Interviewer: The target is a plasmid stabilization system protein from Oscillospiraceae: MDYRIRYLPVSRQNLDDILKYFSGFYPGTLLRFVMDQRQCIDNLRTQPLMYSVYADFPVYRHIPVGDYIVFYVVNESNRTVEIHRILNGKQNVQSILDKDIV

The starting binder is an antibody Fv, with its heavy chain (HC) and light chain (LC) each numbered sequentially: VH: QVQLVQSGAEVRKPGASVTVSCKTSGYNFDDGLIVWVRQAPGQGLEWMGVIIVVYGKAYFAQKFKGRVTLTRDTSTSTVFMELSSLRSDDTAIYYCARHSPDSDYGDPTATLAFWGQGTLVTVSS VL: DIVMTQSPLSLPVTPGEAASISCRSSQSLLGSDGKSRLDWYLQKPGQSPQLLIYLASNRYTGVPHRFSGSGSGTEFTLKISRVEAEDVGVYYCMQNFKRYTFGQGTKVEIK

The predicted pose of the binder on its target:
């Protein structure tokens, strides 16, 4: 039985911002990001634990996709993978994630 | 055998709106981008916009912002282009084309390898 | 916006002759991988455009070897080594370095 994928509102906004950013560049780069991100997220439907925990914030697991990192939580009570954030690795990831955990 | 099949010709008066559909088959509907291009009579090709099908997000050439809407219906594997506030210079053949993550030989490409048959939209008073 | 300029706009040819079409961009189309984001399309009379060449020089699947693309950065050329009757139509370059922009088209016809 597959896990469901749910984007939290802030992570949906993160995705939309990234897609808008790439839309001003090379269409192949946009398409590559969409393909790679989608494949990584689709893998979580059957293998939600395949990506390692994020050591500084072990409530999260993380997926590198190009220059971005997808942060997610597996909720076993309803068999859902919750996408919490999609951040550029050059951002202050620790500061952003500190706020979410509170 | 990827196919893009567009809706039939349309006639409209200035100020009206028109919707052109692009039904896809032969591949996973959510894969890739659908690009919209138009061609006025005797003129060249003009890019209008692109939709990221899996997310339903669209981006447009500046000339068309505010007048063009791109949407999709996953249940019918169909993309829609709506052009509003029509003018006589919107008379054109409108094409959809698929920008695919292609089978190119190791290179990422932005190729429009698959095109719809075109839809003539005529705007006349 | 990137402007694409083709020349000539009209090219009458005798069957069996070579044909050459140039395309110039207002900005370099060269990516960091050393490849130029420039495609060539043919639109035959009454038909939709069809892809001929991608990344300036790569023939798309099924395209005859008489078609070849060259150039880099801002200047590109499509050559047809021996024009055949089926090659009649309008040829467009298109940049995909930043969104999408077509050239004006070059009408190739048999005289």

Where does it sit?

Designer: On a mostly helical surface from target L15 to R38. The HC covers hydrophobic L19, L30, L31 and V34, with salt bridges to D16 and R38 at the edges. The LC meets target S23, Y26 and P27, around a short loop. All structures and outcomes here are model predictions, untested by experiment.

Interviewer: What happens with HC L33W + LC R37L + LC N96T + LC F97I?

Designer: It comes out far behind in the prediction, with no reliable pose. HC L33 lies close to target P27, L30 and L31, where tryptophan may be too large. The three original LC residues all meet target Y26 or P27, so blame cannot be assigned.

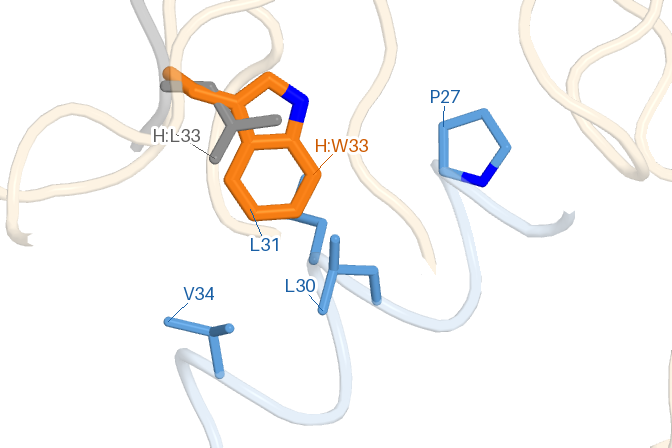
HC L33W near target P27, L30, L31 and V34, with the old side chain gray, the new one orange and the target blue. The close-ups each come from a single predicted structure, whose polar contacts are dashed; the description keeps to bonds found in a majority of the models.

Interviewer: And HC I52P + HC Y59I?

Designer: That is expected to be a much weaker binder, and its placement is uncertain. HC I52 rests against target L19, L30 and V34, while HC Y59 hydrogen-bonds to the target K20 backbone. Proline may distort CDR-H2, and isoleucine has no hydroxyl to offer.

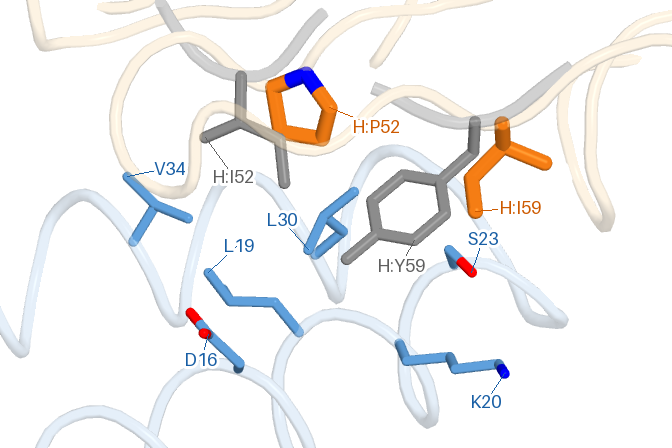
HC I52P + HC Y59I, overlaid on the parent pose, near target L19, K20, L30 and V34.

Interviewer: What about HC L33F + HC Y55F + HC Y105R + HC P108I?

Designer: This comes out ahead in the prediction and becomes the parent sequence. HC F33 packs against target L31. HC I108 reaches target L31 and R32, whereas proline only grazed Y26. HC F55 keeps target L15 and L19 but loses V34 and the Q37 hydrogen bond, and HC R105 merely brushes R32. Added hydrophobic contact may outweigh the losses, which include LC contacts with target Y26, but no substitution is isolated.

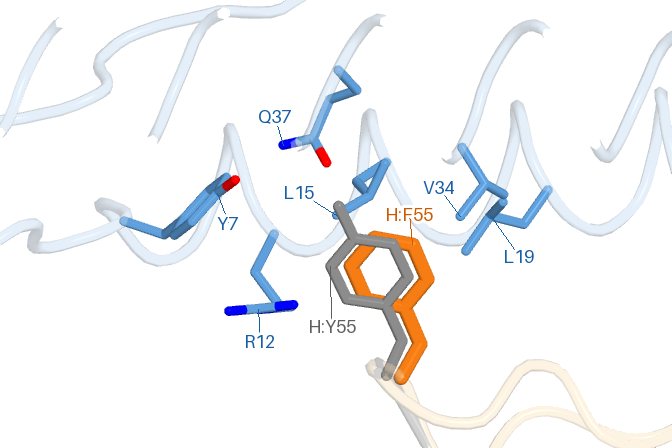
HC Y55F beside target L15, L19, V34 and Q37.

Interviewer: How does HC F33L + LC K98R do?

Designer: It is predicted to be beneficial, and both are carried forward. The restored leucine still contacts target L31, so a ring seems unnecessary there. LC position 98 trades target Y26 for F25, while LC R37 and F97 regain Y26 and HC F55 regains V34. The loop may simply seat better.

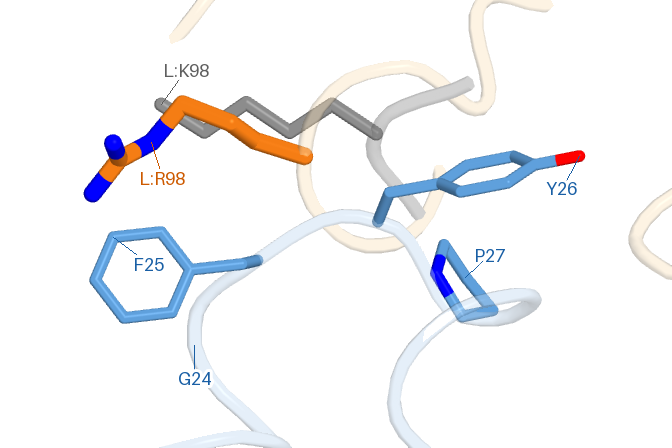
LC K98R beside target F25 and Y26.

Interviewer: And HC D31K + LC F97Y?

Designer: The pair is predicted to be strongly deleterious. HC D31 loses its salt bridge to target R38, and lysine brings a like charge nearby, although HC D30 picks up a bridge. LC Y97 packs against target Y26 in place of a backbone hydrogen bond. Either could hurt.

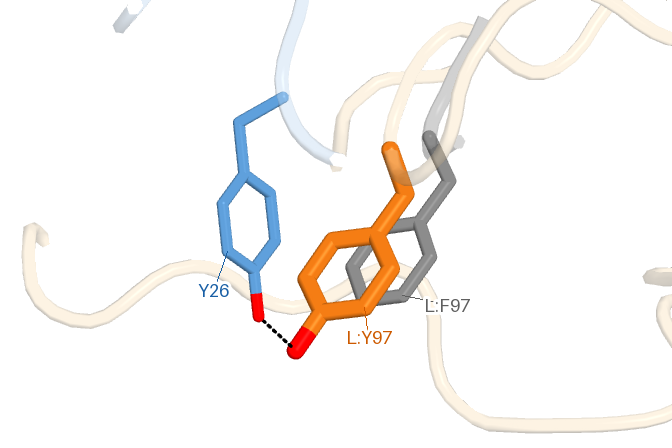
LC F97Y beside target Y26.

Interviewer: What follows from HC D30I + LC Y100H?

Designer: A much weaker binder is expected. HC I30 contacts target R38 more than aspartate did, but cannot complement its charge. LC H100 still meets target P27, perhaps less favorably than tyrosine's larger ring. LC R37 and F97 also lose their target Y26 contacts.

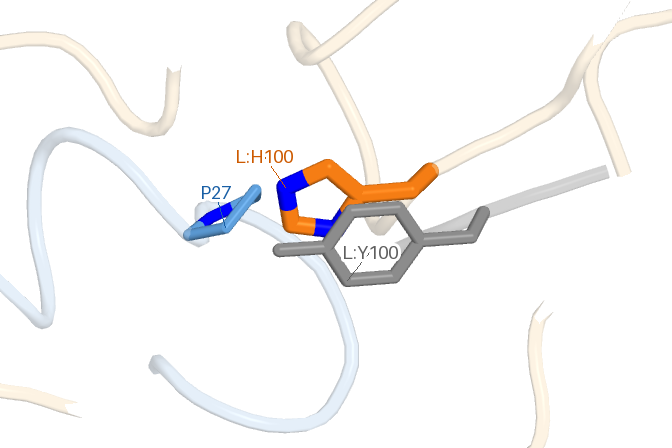
LC Y100H beside target P27.

Interviewer: How about LC R98K + LC R99Q?

Designer: It falls far behind in the prediction. LC R99 hydrogen-bonds to target S23 and the F25 backbone, and lies against S23 and G24. Glutamine keeps only G24. LC K98 gains a backbone bond to F25, which apparently cannot compensate.

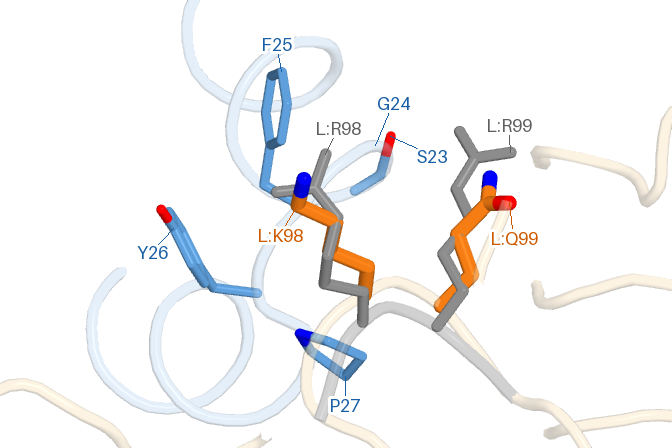
LC R98K + LC R99Q along target S23 to P27.

Interviewer: And HC I52F + HC Y59W + HC D102V + LC R99A?

Designer: These are predicted to be highly deleterious. HC F52 loses target L30, and HC W59 swaps L19, K20 and S23 for L30. LC A99 and HC V102 make no lasting contact, though D102 only grazed target M35. The pose shifts, possibly to accommodate the larger rings, and HC K57 loses its bridge to target D16.

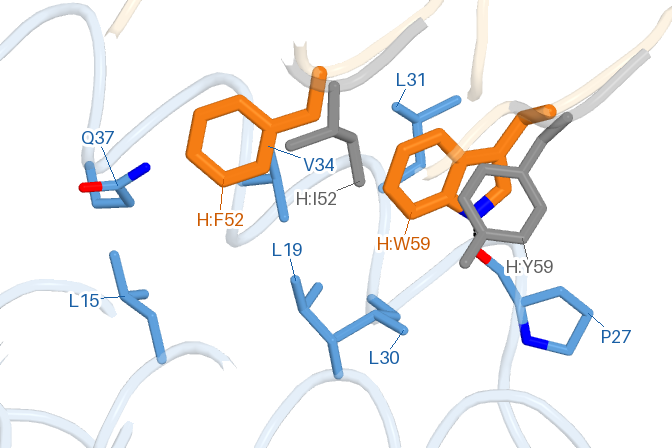
HC I52F + HC Y59W near target L19, L30 and V34, with the old binder overlaid on the new pose.

Interviewer: What does HC D102W + LC F97Y give?

Designer: It is expected to be a far weaker binder. HC W102 finds no steady partner, and LC Y97 again replaces the backbone bond to target Y26 with packing. That makes F97Y suspect, although it never appears alone.

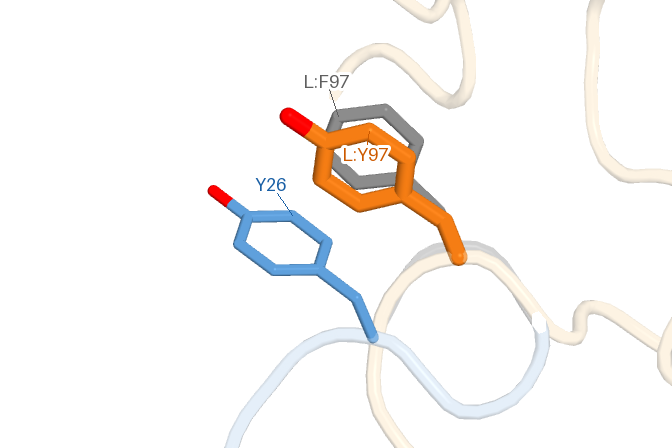
LC F97Y next to target Y26.

Interviewer: And HC L33H + LC R37L?

Designer: The prediction puts it far behind. Histidine keeps the target L31 contact but brings polar atoms to a hydrophobic patch. LC L37 loses target Y26, perhaps lacking arginine's reach and positive charge, and LC F97's backbone bond goes too.

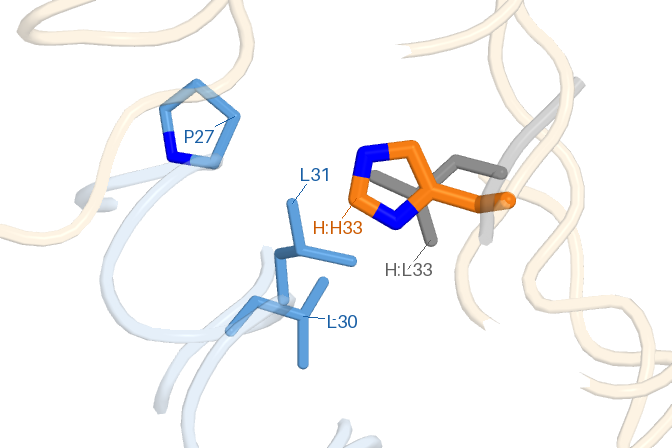
HC L33H near target P27, L30 and L31.

Interviewer: What about HC D107E + LC R37Y?

Designer: That is predicted to be strongly deleterious. Neither new residue holds a target contact. HC D107 only skimmed target Y26, whereas LC R37 packed against it. Hydrogen bonds to the target Y26 and S23 backbones also disappear, suggesting a loosened CDR-L3.

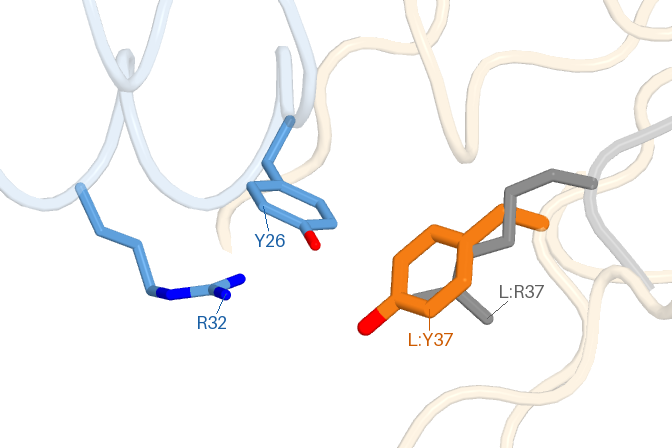
LC R37Y near target Y26 and R32.

Interviewer: And HC A110W + LC R37F?

Designer: Expect a much weaker binder, for which no dependable pose emerges. HC A110 already touches target Y26 and P27, so tryptophan probably lacks room. Phenylalanine also removes the positive charge beside Y26.

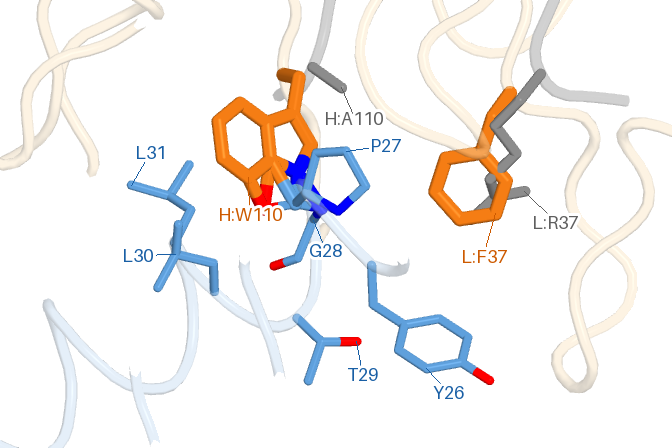
HC A110W + LC R37F around target Y26 and P27.

Interviewer: How does HC G32S + HC Y59V + HC D107T + LC R99D fare?

Designer: It comes out far behind in the prediction. HC V59 retains only target S23, and LC D99 loses arginine's hydrogen bonds, just grazing target F25 and P27. The target D16 salt bridge also breaks. These losses probably matter more than the faint contacts given up at HC 32 and 107.

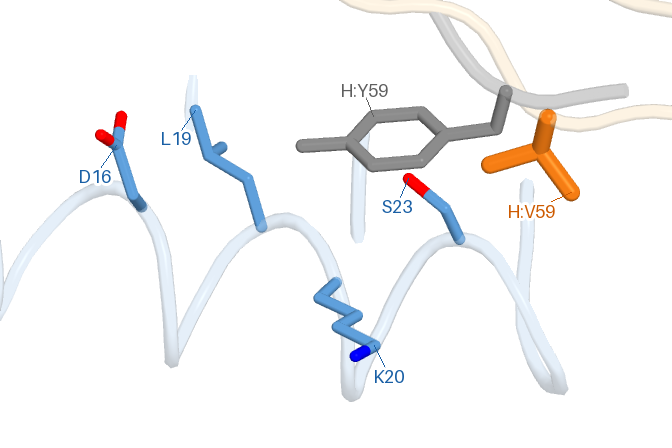
HC Y59V near target L19, K20 and S23.

Interviewer: And HC L33V + HC I52T?

Designer: They are predicted to be severely deleterious, leaving the pose unresolved. Valine is shorter than leucine, and threonine is smaller and more polar than isoleucine. Together they may underfill the patch formed by target L19, L30, L31 and V34.

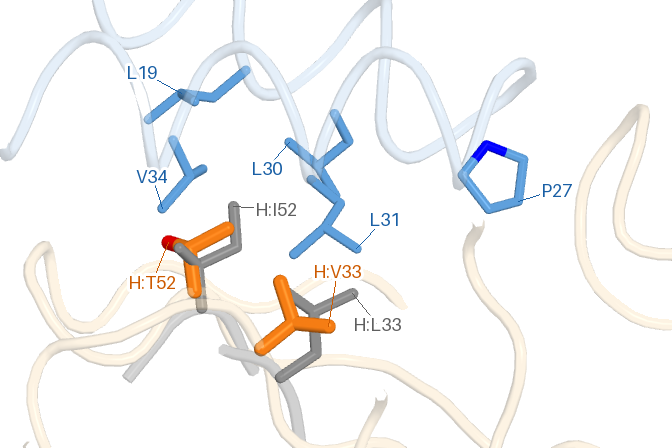
HC L33V + HC I52T facing target L19, L30, L31 and V34.

Interviewer: What about LC R98D + LC R99V?

Designer: This is expected to be a far weaker binder, without a trustworthy pose. Both arginines line target S23 to F25, and these short replacements probably cannot reproduce their reach or side-chain hydrogen bonding.

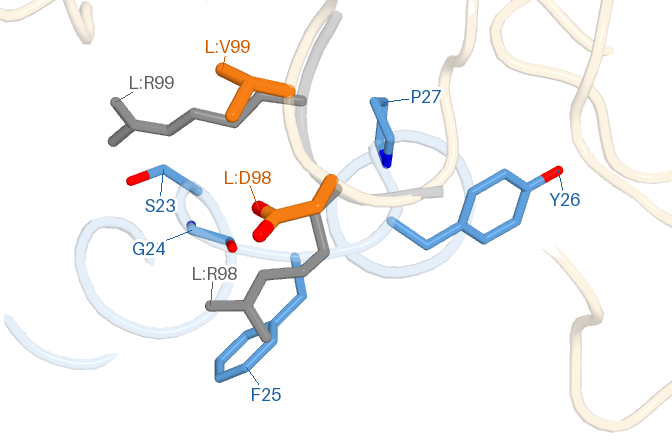
LC R98D + LC R99V, overlaid on the parent pose, along target S23 to P27.

Interviewer: And LC R37K + LC N96L?

Designer: It comes out ahead in the prediction and becomes the parent sequence. Lysine preserves the target Y26 contact and the positive charge. Leucine packs against Y26, which asparagine hardly touched. Better burial of that ring is a plausible explanation, though the substitutions share the credit.

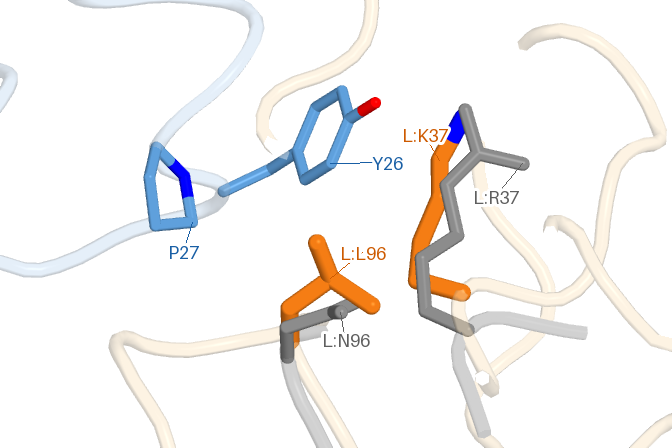
LC R37K + LC N96L beside target Y26 and P27.

Interviewer: What happens with HC I52Y + LC Y100S?

Designer: The effect is predicted to be strongly deleterious. HC Y52 keeps target L30 but loses L19 and V34, suggesting a ring fits poorly. LC S100 no longer reaches target P27, and backbone bonds to target K20 and F25 vanish.

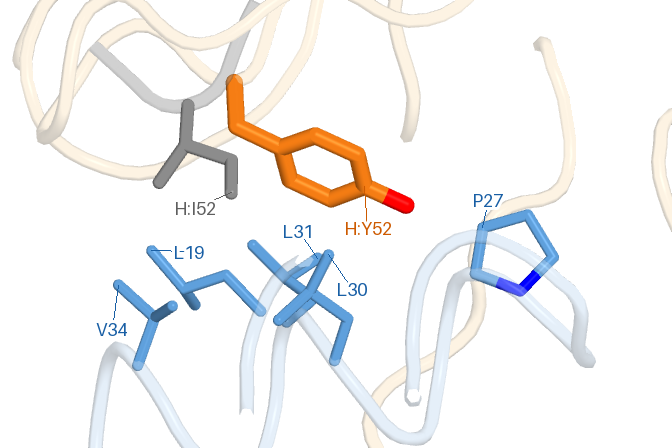
HC I52Y near target L19, L30 and V34.

Interviewer: And HC L33A + HC G106P + LC R98Y + LC Y100K?

Designer: It trails far behind in the prediction, with no credible pose. Alanine probably cannot cover target L30 and L31, and proline may disrupt HC G106's backbone bond to target R32. The LC substitutions replace the partners of target F25 and P27. Any could contribute.

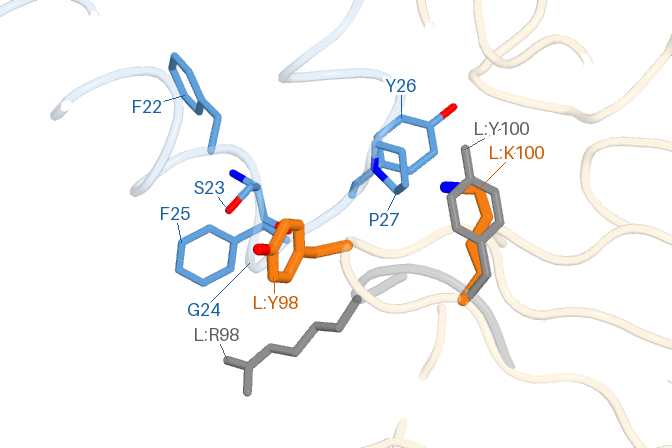
LC R98Y + LC Y100K, overlaid on the parent pose, near target F25, Y26 and P27.

Interviewer: Which design is best overall?

Designer: The one carrying HC Y55F + HC Y105R + HC P108I + LC R37K + LC N96L + LC K98R. It is expected to be a much stronger binder than the start, and its interface is confidently modelled.

Its sequence is: VH: QVQLVQSGAEVRKPGASVTVSCKTSGYNFDDGLIVWVRQAPGQGLEWMGVIIVVFGKAYFAQKFKGRVTLTRDTSTSTVFMELSSLRSDDTAIYYCARHSPDSDRGDITATLAFWGQGTLVTVSS VL: DIVMTQSPLSLPVTPGEAASISCRSSQSLLGSDGKSKLDWYLQKPGQSPQLLIYLASNRYTGVPHRFSGSGSGTEFTLKISRVEAEDVGVYYCMQLFRRYTFGQGTKVEIK

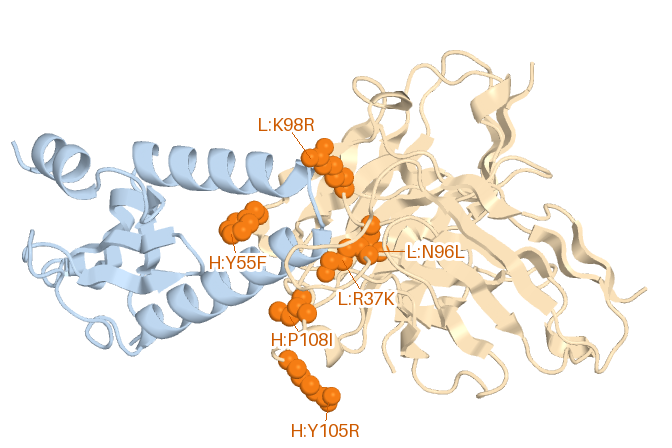
The final complex, with the target pale blue, the binder pale orange and changed side chains as orange spheres.

Interviewer: So what does this target want?

Designer: The predictions favor hydrophobic HC side chains on the helical face: L33, I52, F55 and I108, covering target L15, L19, L30, L31, V34 and M35. At the edges, they favor HC D30 and D31 against target R38, HC K57 against target D16, and HC Y59 bonding to the target K20 backbone.

Around the target loop, they favor a long positive side chain at LC 37, with LC L96 and F97 beside Y26. LC R98 and R99 follow target S23 to F25, while LC Y100 and the small HC A110 meet P27.

Since every step combines substitutions, individual warnings are inferences. The predictions argue against aromatic or polar residues at HC 52, small or polar ones at HC 33, and bulk at HC 110. They also disfavor removing the acids near target R38, the charge at LC 37, or the side chains of HC Y59, LC R99 and LC Y100.